# Side-chain swaps in a minibinder against an SRPBCC domain-containing protein

The target is an SRPBCC domain-containing protein from Chitinophagaceae.

Target sequence: MKHNTSDFNCSITVPASASRAFQSICNVDAWWTTDLHGNTQHLNDSFTVAFYGETFVKFLITEMLPEKKIIWLVTDCYLHWIENKHEWTNTRVIWEIVQQGNQTHIHMTHEGLIPSAECYASCKEGWNEHIRGSLFQLLTQGKGNPVLPK

Starting binder sequence: QESARAEMLERLRAVQSGPVKPDEAVFERFFALYEEARRELEEDGGASEEELRALSRAYMLMYMLFMAAQRNQ

Here is the predicted structure of the unmutated complex.
């Protein structure tokens, strides 16, 4: 039985292979933001995504099982629009990939992003836009919709 | 006198309905209103987390509209 946690989670199902899903998740600048610094492809890589208003999030890839699972640990962040600027620090973004026939299910859990978090409503909106919109579009139409820096 | 929250929501509606395009100046003003709206809620001493979350959600909606507009320039 799934624990009744309130960690944010989001799922999409796409007509693509687990290999394509895995590679596309790792191509972060194709679906999330083009203001990407560092490396996103291998275990122990670290990368930083940046957004408007000096917002950034730094990640360390702490688990990588090809075509199955990826864990990004948030090692530092600055969320410009809230008081608790470092609220994502020490949270984890957990990707799980399961292929069933011609379809692949991608499930993301943001462990530590809970409804009591100051950013929850805004970050939920951002995750839904980028995963259900942009990443889905990347995997179904070949082109995502990442945030473009100014 | 209108609250910063009321003005913020009015500006969001104007962008959502289409007459106002969210360029950088529009978004910078919107962010300033968001910050003022947060201060107003905190000064009330008992602003619910629900009110603060609604404000953050409205900010993120405008942020997404601004980013979409920048992509189409």
């Amino acid at each position: 039985m799934k624990h009744n946690t309130s960690d944010f989670n989001c799922s999409i199902t796409v007509p693509a292979s687990a290999s394509r899903a895995f590679q596309s998740i790792c191509n972060v600048d194709a679906w999330w933001t083009t203001d990407l610094h560092g490396n996103t492809q291998h275990l122990n890589d670290s990368f930083t995504v940046a957004f408007y208003g000096e917002t950034f999030v730094k990640f360390l890839i702490t688990e990588m099982l090809p075509e199955k699972k990826i864990i990004w640990l948030v090692t530092d962040c600055y969320l410009h629009w809230i008081e608790n600027k470092h609220e994502w620090t020490n949270t984890r973004v957990i990707w799980e990939i399961v292929q069933q026939g011609n379809q692949t299910h991608i499930h993301m859990t943001h462990e530590g992003l809970i409804p009591s978090a100051e950013c929850y409503a805004s970050c939920k909106e951002g995750w839904n836009e980028h995963i259900r919109g942009s990443l889905f579009q990347l995997l179904t139409q070949g082109k995502g919709n990442p945030v473009l820096p100014k | 006198q209108e609250s910063a929250r009321a003005e913020m929501l009015e500006r969001l509606r104007a962008v959502q309905s289409g007459p106002v395009k969210p360029d950088e100046a529009v978004f910078e003003r919107f962010f300033a209103l968001y910050e003022e709206a947060r201060r107003e809620l905190e000064e009330d001493g008992g602003a619910s987390e629900e009110e603060l979350r609604a404000l953050s959600r409205a900010y993120m909606l405008m942020y997404m509209l601004f980013m979409a507009a920048q992509r189409n320039q």

Nothing here is measured: every structure and every outcome is a computed prediction.

## Arg38His

Arg38His is predicted to be worse than the starting design, which serves as the first reference. The swap puts a shorter, mostly neutral ring in place of a long cation on binder helix 2. Neither form docks reliably, so contacts cannot explain the result.

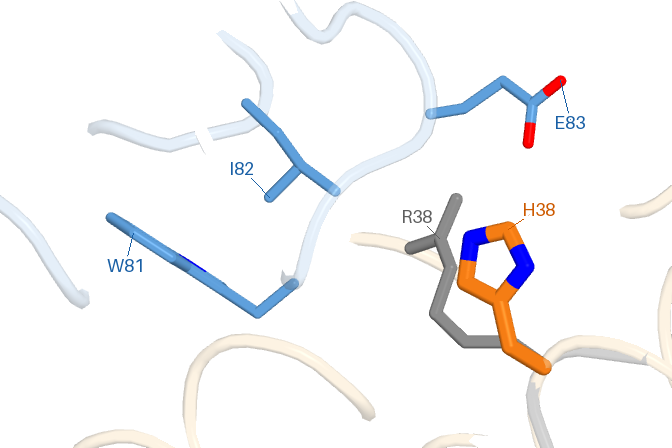
Arg38His near target Trp81, Ile82 and Glu83 (blue), with the old side chain (gray) overlaid on the pose of the new (orange). Dashes in these pictures mark polar contacts in a single prediction; the text follows the consensus of the predictions, so the two can differ.

## Tyr63Phe

Relative to the reference, Tyr63Phe is expected to bind worse. This helix 3 swap keeps the aromatic ring and removes only the hydroxyl. With both placements uncertain, no lost hydrogen bond can be assigned.

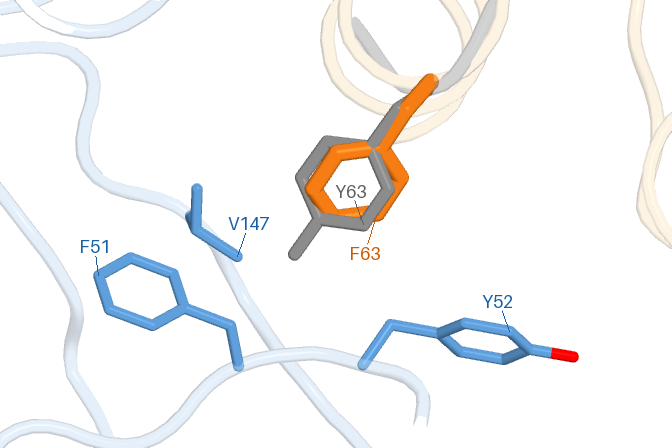
Tyr63Phe beside target Phe51, Tyr52 and Val147.

## Tyr34Leu

Against the target, the Tyr34Leu form is predicted to perform worse than the reference. Leucine keeps this helix 2 site hydrophobic but gives up the ring and hydroxyl. Again, neither form has a dependable pose to interpret.

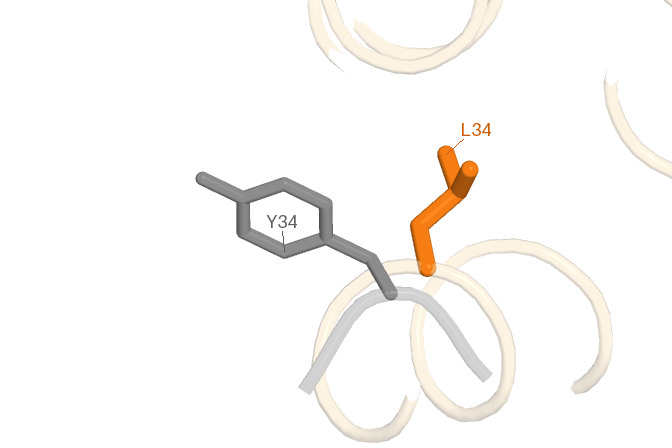
Tyr34Leu, with the old binder overlaid on the new pose and no target residue near enough to draw.

## Arg38Met

For Arg38Met, the computed call is worse. Methionine retains much of arginine's length without its charge. Both poses are uncertain, but this mutant and the histidine one together suggest that the charge matters.

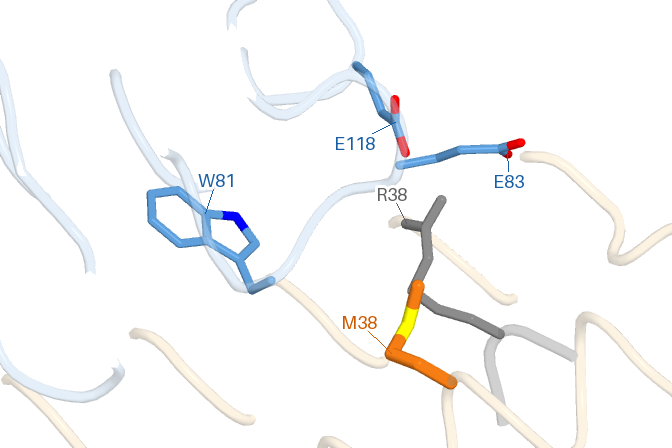
Arg38Met near target Trp81, Glu83 and Glu118.

## Glu42Arg

Relative to the reference, Glu42Arg is predicted to bind better. The binder now takes a well-defined position, with Arg42 on helix 2 forming a salt bridge to target Glu83. Reversing the charge plausibly turns repulsion from an acidic loop into attraction. This mutant becomes the reference.

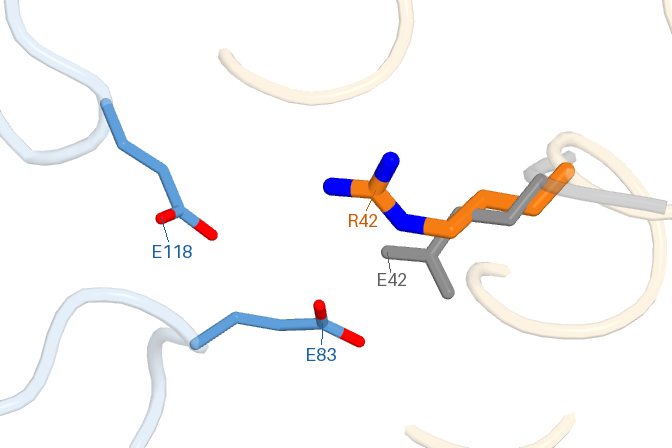
Glu42Arg with target Glu83 and Glu118.

## Arg38His alongside Arg42

The Arg38His form performs worse in the prediction than the new reference. Binder Arg38 forms salt bridges with target Glu83 and Glu118, whereas the mutant cannot be placed reliably. Histidine probably lacks both the reach and the charge to engage these carboxylates.

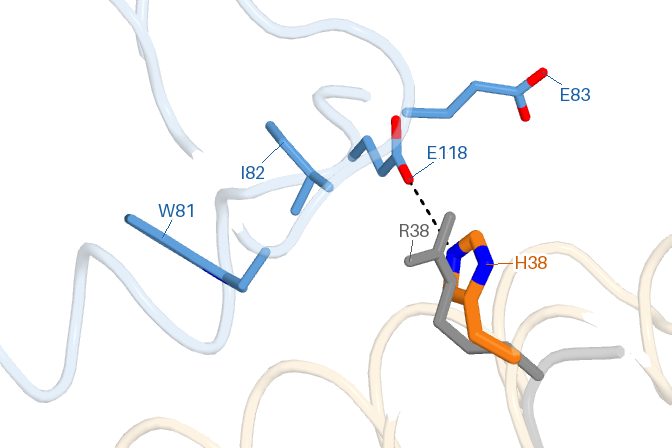
Arg38His beside target Trp81, Ile82, Glu83 and Glu118.

## Ser56Gly

The predicted verdict on Ser56Gly is worse. Ser56, on binder helix 3, only grazes target Trp81, Glu118 and Ser122, yet with glycine the docking becomes uncertain. Such light contacts explain little; glycine's flexibility may instead loosen the helix.

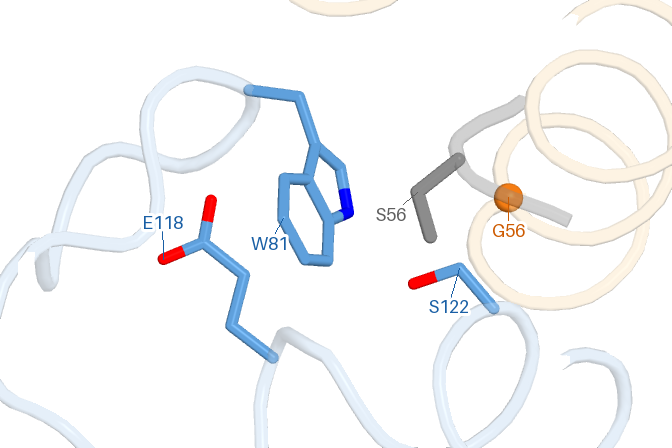
Ser56Gly among target Trp81, Glu118 and Ser122.

## Gln70Arg

Compared with the reference, Gln70Arg is expected to bind better. Gln70, near the end of binder helix 3, has no consistent partner. Arginine hydrogen-bonds to the backbone of target Pro149 and rests against target Lys150, so its extra reach appears to secure this end of the helix. The swap joins Glu42Arg in the reference.

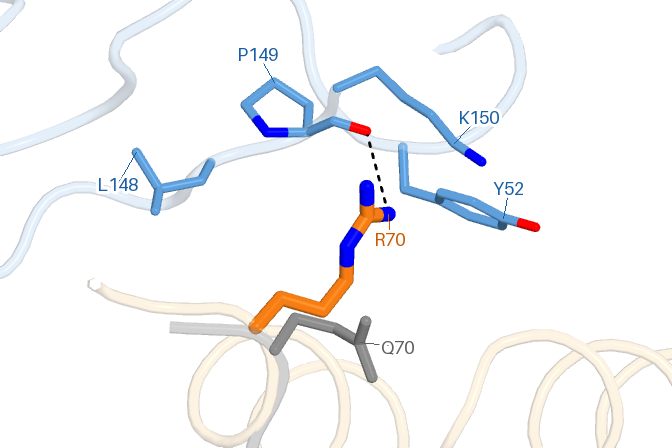
Gln70Arg with target Tyr52, Leu148, Pro149 and Lys150.

## Glu24Asn

Against the target, the Glu24Asn form is modelled as worse than the reference. Glu24 on binder helix 2 hydrogen-bonds to target Tyr52, while asparagine makes no lasting contact. The shorter, neutral amide is probably a poorer partner for the tyrosine.

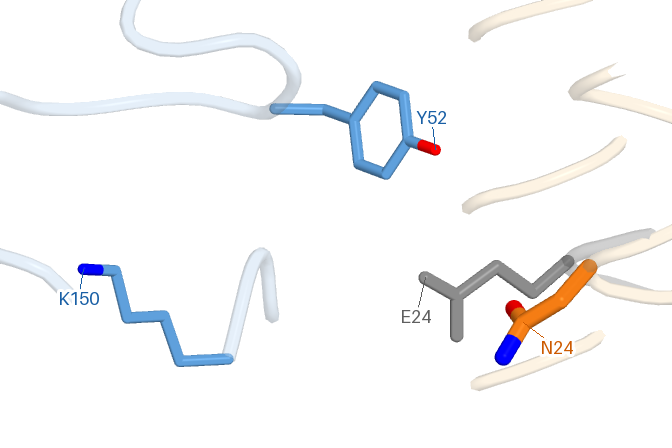
Glu24Asn near target Tyr52 and Lys150.

## Ser56Arg

For Ser56Arg, the computed call is far worse. In place of serine's light touch, arginine presses against target Trp81, Ile82 and Glu118, making both a salt bridge and a backbone hydrogen bond with Glu118. These added contacts do not explain the drop. One inference that also fits glycine is that the site needs a side chain but has room for only a small one.

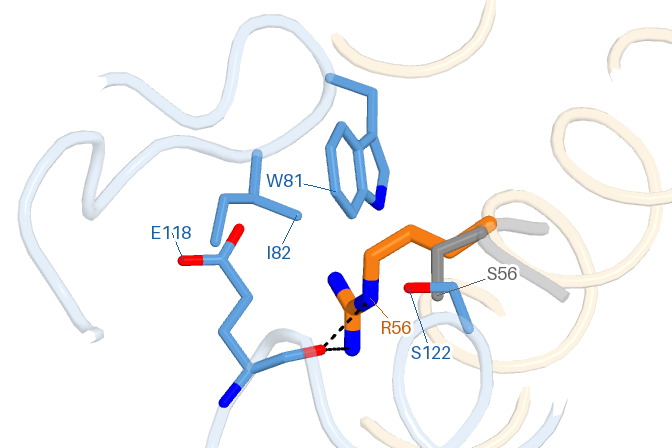
Ser56Arg among target Trp81, Ile82, Glu118 and Ser122.

## Arg53Gln

Relative to the reference, Arg53Gln is predicted to bind better. Arg53 on binder helix 3 hydrogen-bonds to the backbone of target Ser116. Glutamine instead bonds to the target backbone at Pro115, Ala117, Glu118 and Ala121, and nestles against Ala121. Its amide can both donate and accept hydrogen bonds, which likely suits this stretch of exposed backbone. The swap is carried forward.

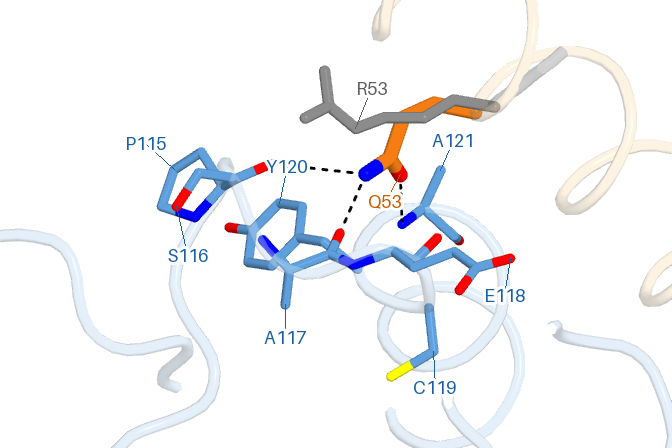
Arg53Gln beside the target segment from Pro115 to Ala121.

## Arg38Glu

The Arg38Glu form is predicted to perform far worse than the reference. The salt bridges to target Glu83 and Glu118 disappear, and the new carboxylate lies close to Glu118, where repulsion is likely. Farther along helix 2, binder Glu28 loses its hydrogen bond to target Tyr52, suggesting that the disturbance spreads.

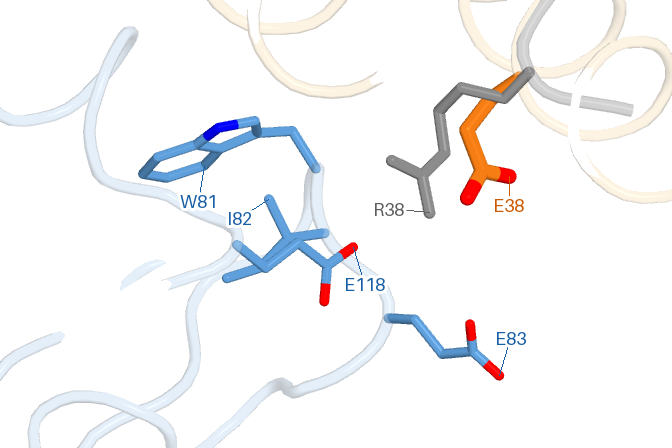
Arg38Glu near target Trp81, Ile82, Glu83 and Glu118.

## Met60Leu

The predicted verdict on Met60Leu is far worse. Met60 on binder helix 3 lies against target Trp81, Ser122 and Glu125. Leucine keeps the latter contacts but loses Trp81, and the bond from binder Glu28 to target Tyr52 also goes. Although the swap looks conservative, reaching the tryptophan seems to require methionine's longer, unbranched chain.

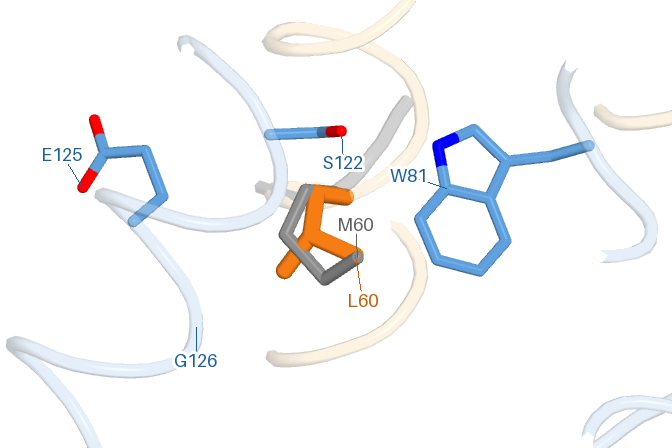
Met60Leu with target Trp81, Ser122, Glu125 and Gly126.

## Glu49Leu

Compared with the reference, Glu49Leu is expected to bind better. Glu49, early in binder helix 3, merely brushes target Ser116, whereas leucine packs against it. Elsewhere, binder Arg70 gains contact with target Leu148, and binder Gln53 loses its hydrogen bond to the backbone of target Ala121. Closer packing and less negative charge near an acidic loop may outweigh that loss. Leu49 enters the reference.

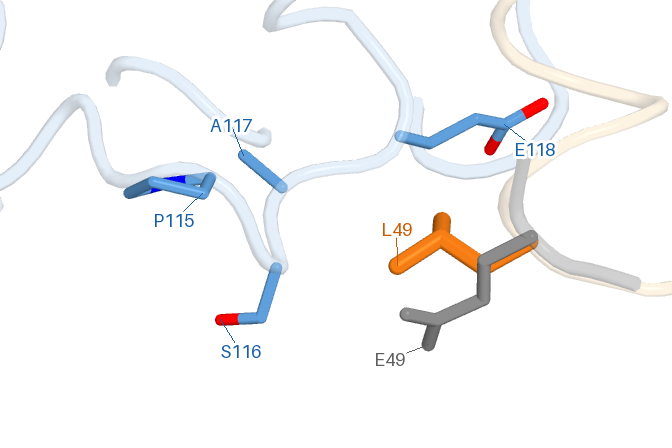
Glu49Leu beside target Pro115, Ser116, Ala117 and Glu118.

## Arg38His alongside Arg42, Leu49, Gln53 and Arg70

Against the target, this Arg38His form is modelled as far worse than the reference. The salt bridge from binder Arg38 to target Glu83 is lost, and the binder adopts a different pose, with His38 touching target Thr13 and hydrogen-bonding to target Gln103. The accumulated swaps apparently cannot hold the original arrangement without Arg38.

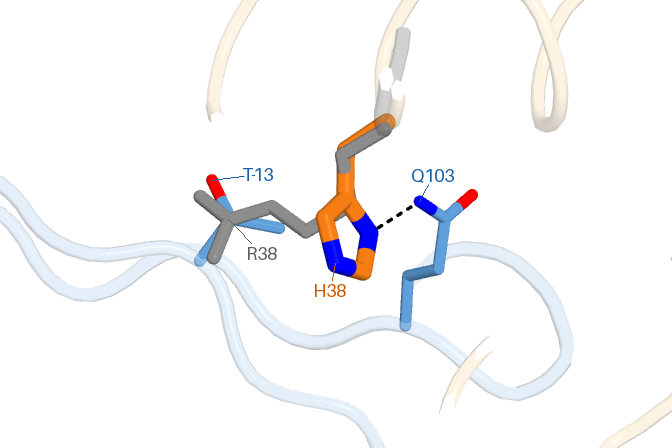
Arg38His near target Thr13 and Gln103, with the old binder overlaid on the new pose.

## Arg57Leu

For Arg57Leu, the computed call is no real difference. On binder helix 3, leucine preserves arginine's packing against target Ala121 and Glu125 but forfeits its salt bridge to Glu125. Binder Met64 gains contact with target His130, while binder Arg38 loses its bridge to target Glu83. The changes may offset each other, and charge at position 57 seems dispensable. The reference keeps Arg57.

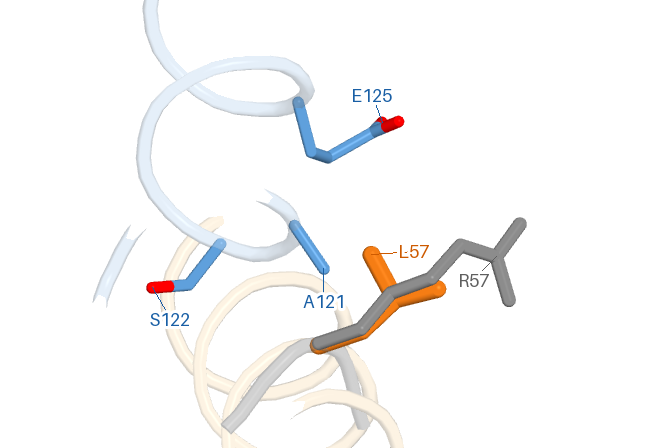
Arg57Leu with target Ala121, Ser122 and Glu125.

## Gln53Leu

Relative to the reference, Gln53Leu is predicted to bind far worse. Binder Gln53 hydrogen-bonds to the backbone of target Pro115 and Ala117 and sits against target Ala121. Leucine's side chain cannot make those bonds, which may be why the mutant finds no reliable position.

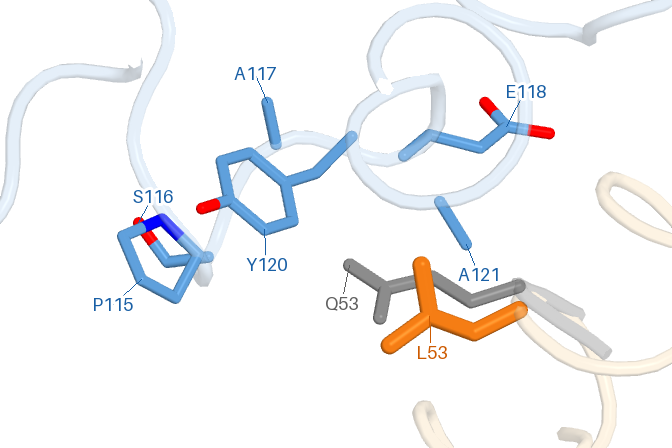
Gln53Leu overlaid on the earlier pose, near target Pro115, Ala117 and Ala121.

## Gln53Met

The Gln53Met form performs far worse in the prediction than the reference. Methionine resembles glutamine in length and flexibility, yet the docking again becomes uncertain. Taken with arginine and leucine, this points to the amide's bonds with the target backbone as the feature that counts.

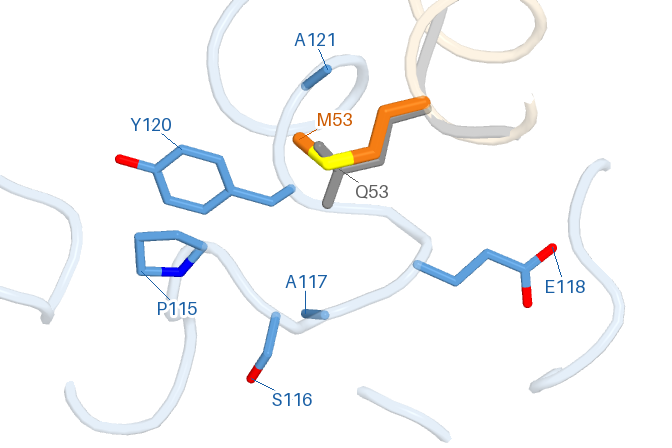
Gln53Met overlaid on the earlier pose, beside target Pro115, Ala117 and Ala121.

## Met64Tyr

The predicted verdict on Met64Tyr is about the same as the reference. Met64 on binder helix 3 contacts target Glu129. Tyrosine also reaches target Gly126, His130 and Val147, and hydrogen-bonds to His130. However, binder Glu24 loses its bond to target Tyr52, and binder Arg70 its packing against target Leu148. The local gain may be cancelled by these losses, and Met64 stays.

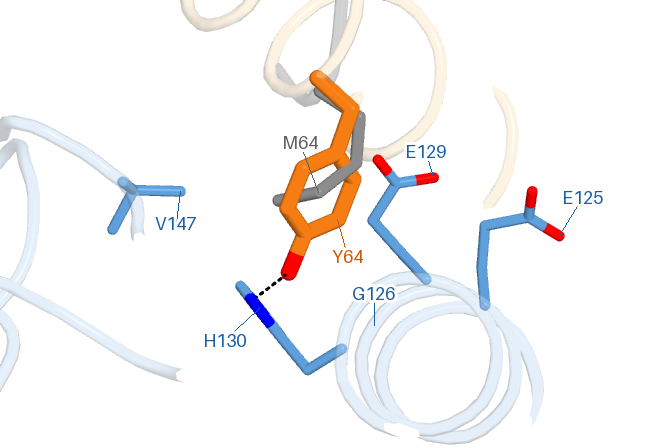
Met64Tyr among target Gly126, Glu129, His130 and Val147.

## Glu42Arg + Glu49Leu + Arg53Gln + Gln70Arg

The best design carries these four swaps. It has a confidently modelled interface and is predicted to bind far better than the starting design.

Its sequence: QESARAEMLERLRAVQSGPVKPDEAVFERFFALYEEARRELREDGGASLEELQALSRAYMLMYMLFMAARRNQ

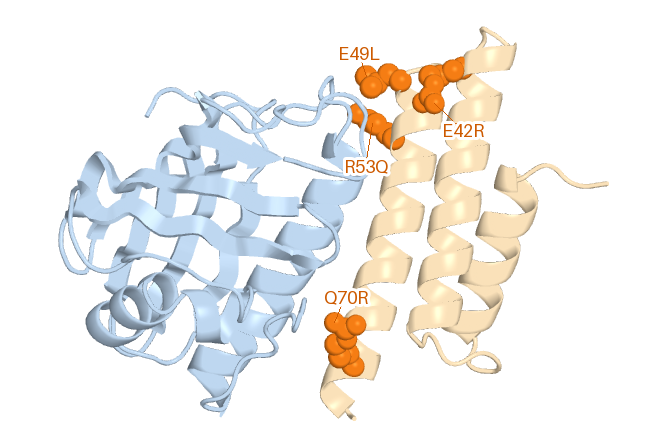
The whole complex, with the target pale blue, the binder pale orange and the side chains of Glu42Arg + Glu49Leu + Arg53Gln + Gln70Arg as orange spheres.

## What this target wants from a binder

The predictions favor long, positive side chains at binder positions 38 and 42, facing the acidic patch around target Glu83. Along helix 3, they favor leucine at 49 against target Ser116, a glutamine amide at 53 for the backbone of target Pro115 and Ala117, a small serine at 56, and methionine at 60 reaching target Trp81. Arginine at 70 ties the helix to the target backbone at Leu148 and Pro149.

Target Tyr52 is met by binder Glu24, Phe27, Tyr63 and Phe66, and the target's His80–Trp81 loop by binder Phe31, Tyr34 and Tyr59. Of these, only Glu24, Tyr34 and Tyr63 are tested, and each is preferred to its replacement, although the tyrosine results come from uncertain poses. Binder positions 57 and 64 are more tolerant, accepting leucine and tyrosine respectively with little predicted change.

The predictions argue against neutral or acidic residues at 38, hydrophobic residues at 53, glycine or a bulky arginine at 56, and leucine at 60. They also caution against prizing new contacts for their own sake, since a side chain can touch more of the target without improving the design.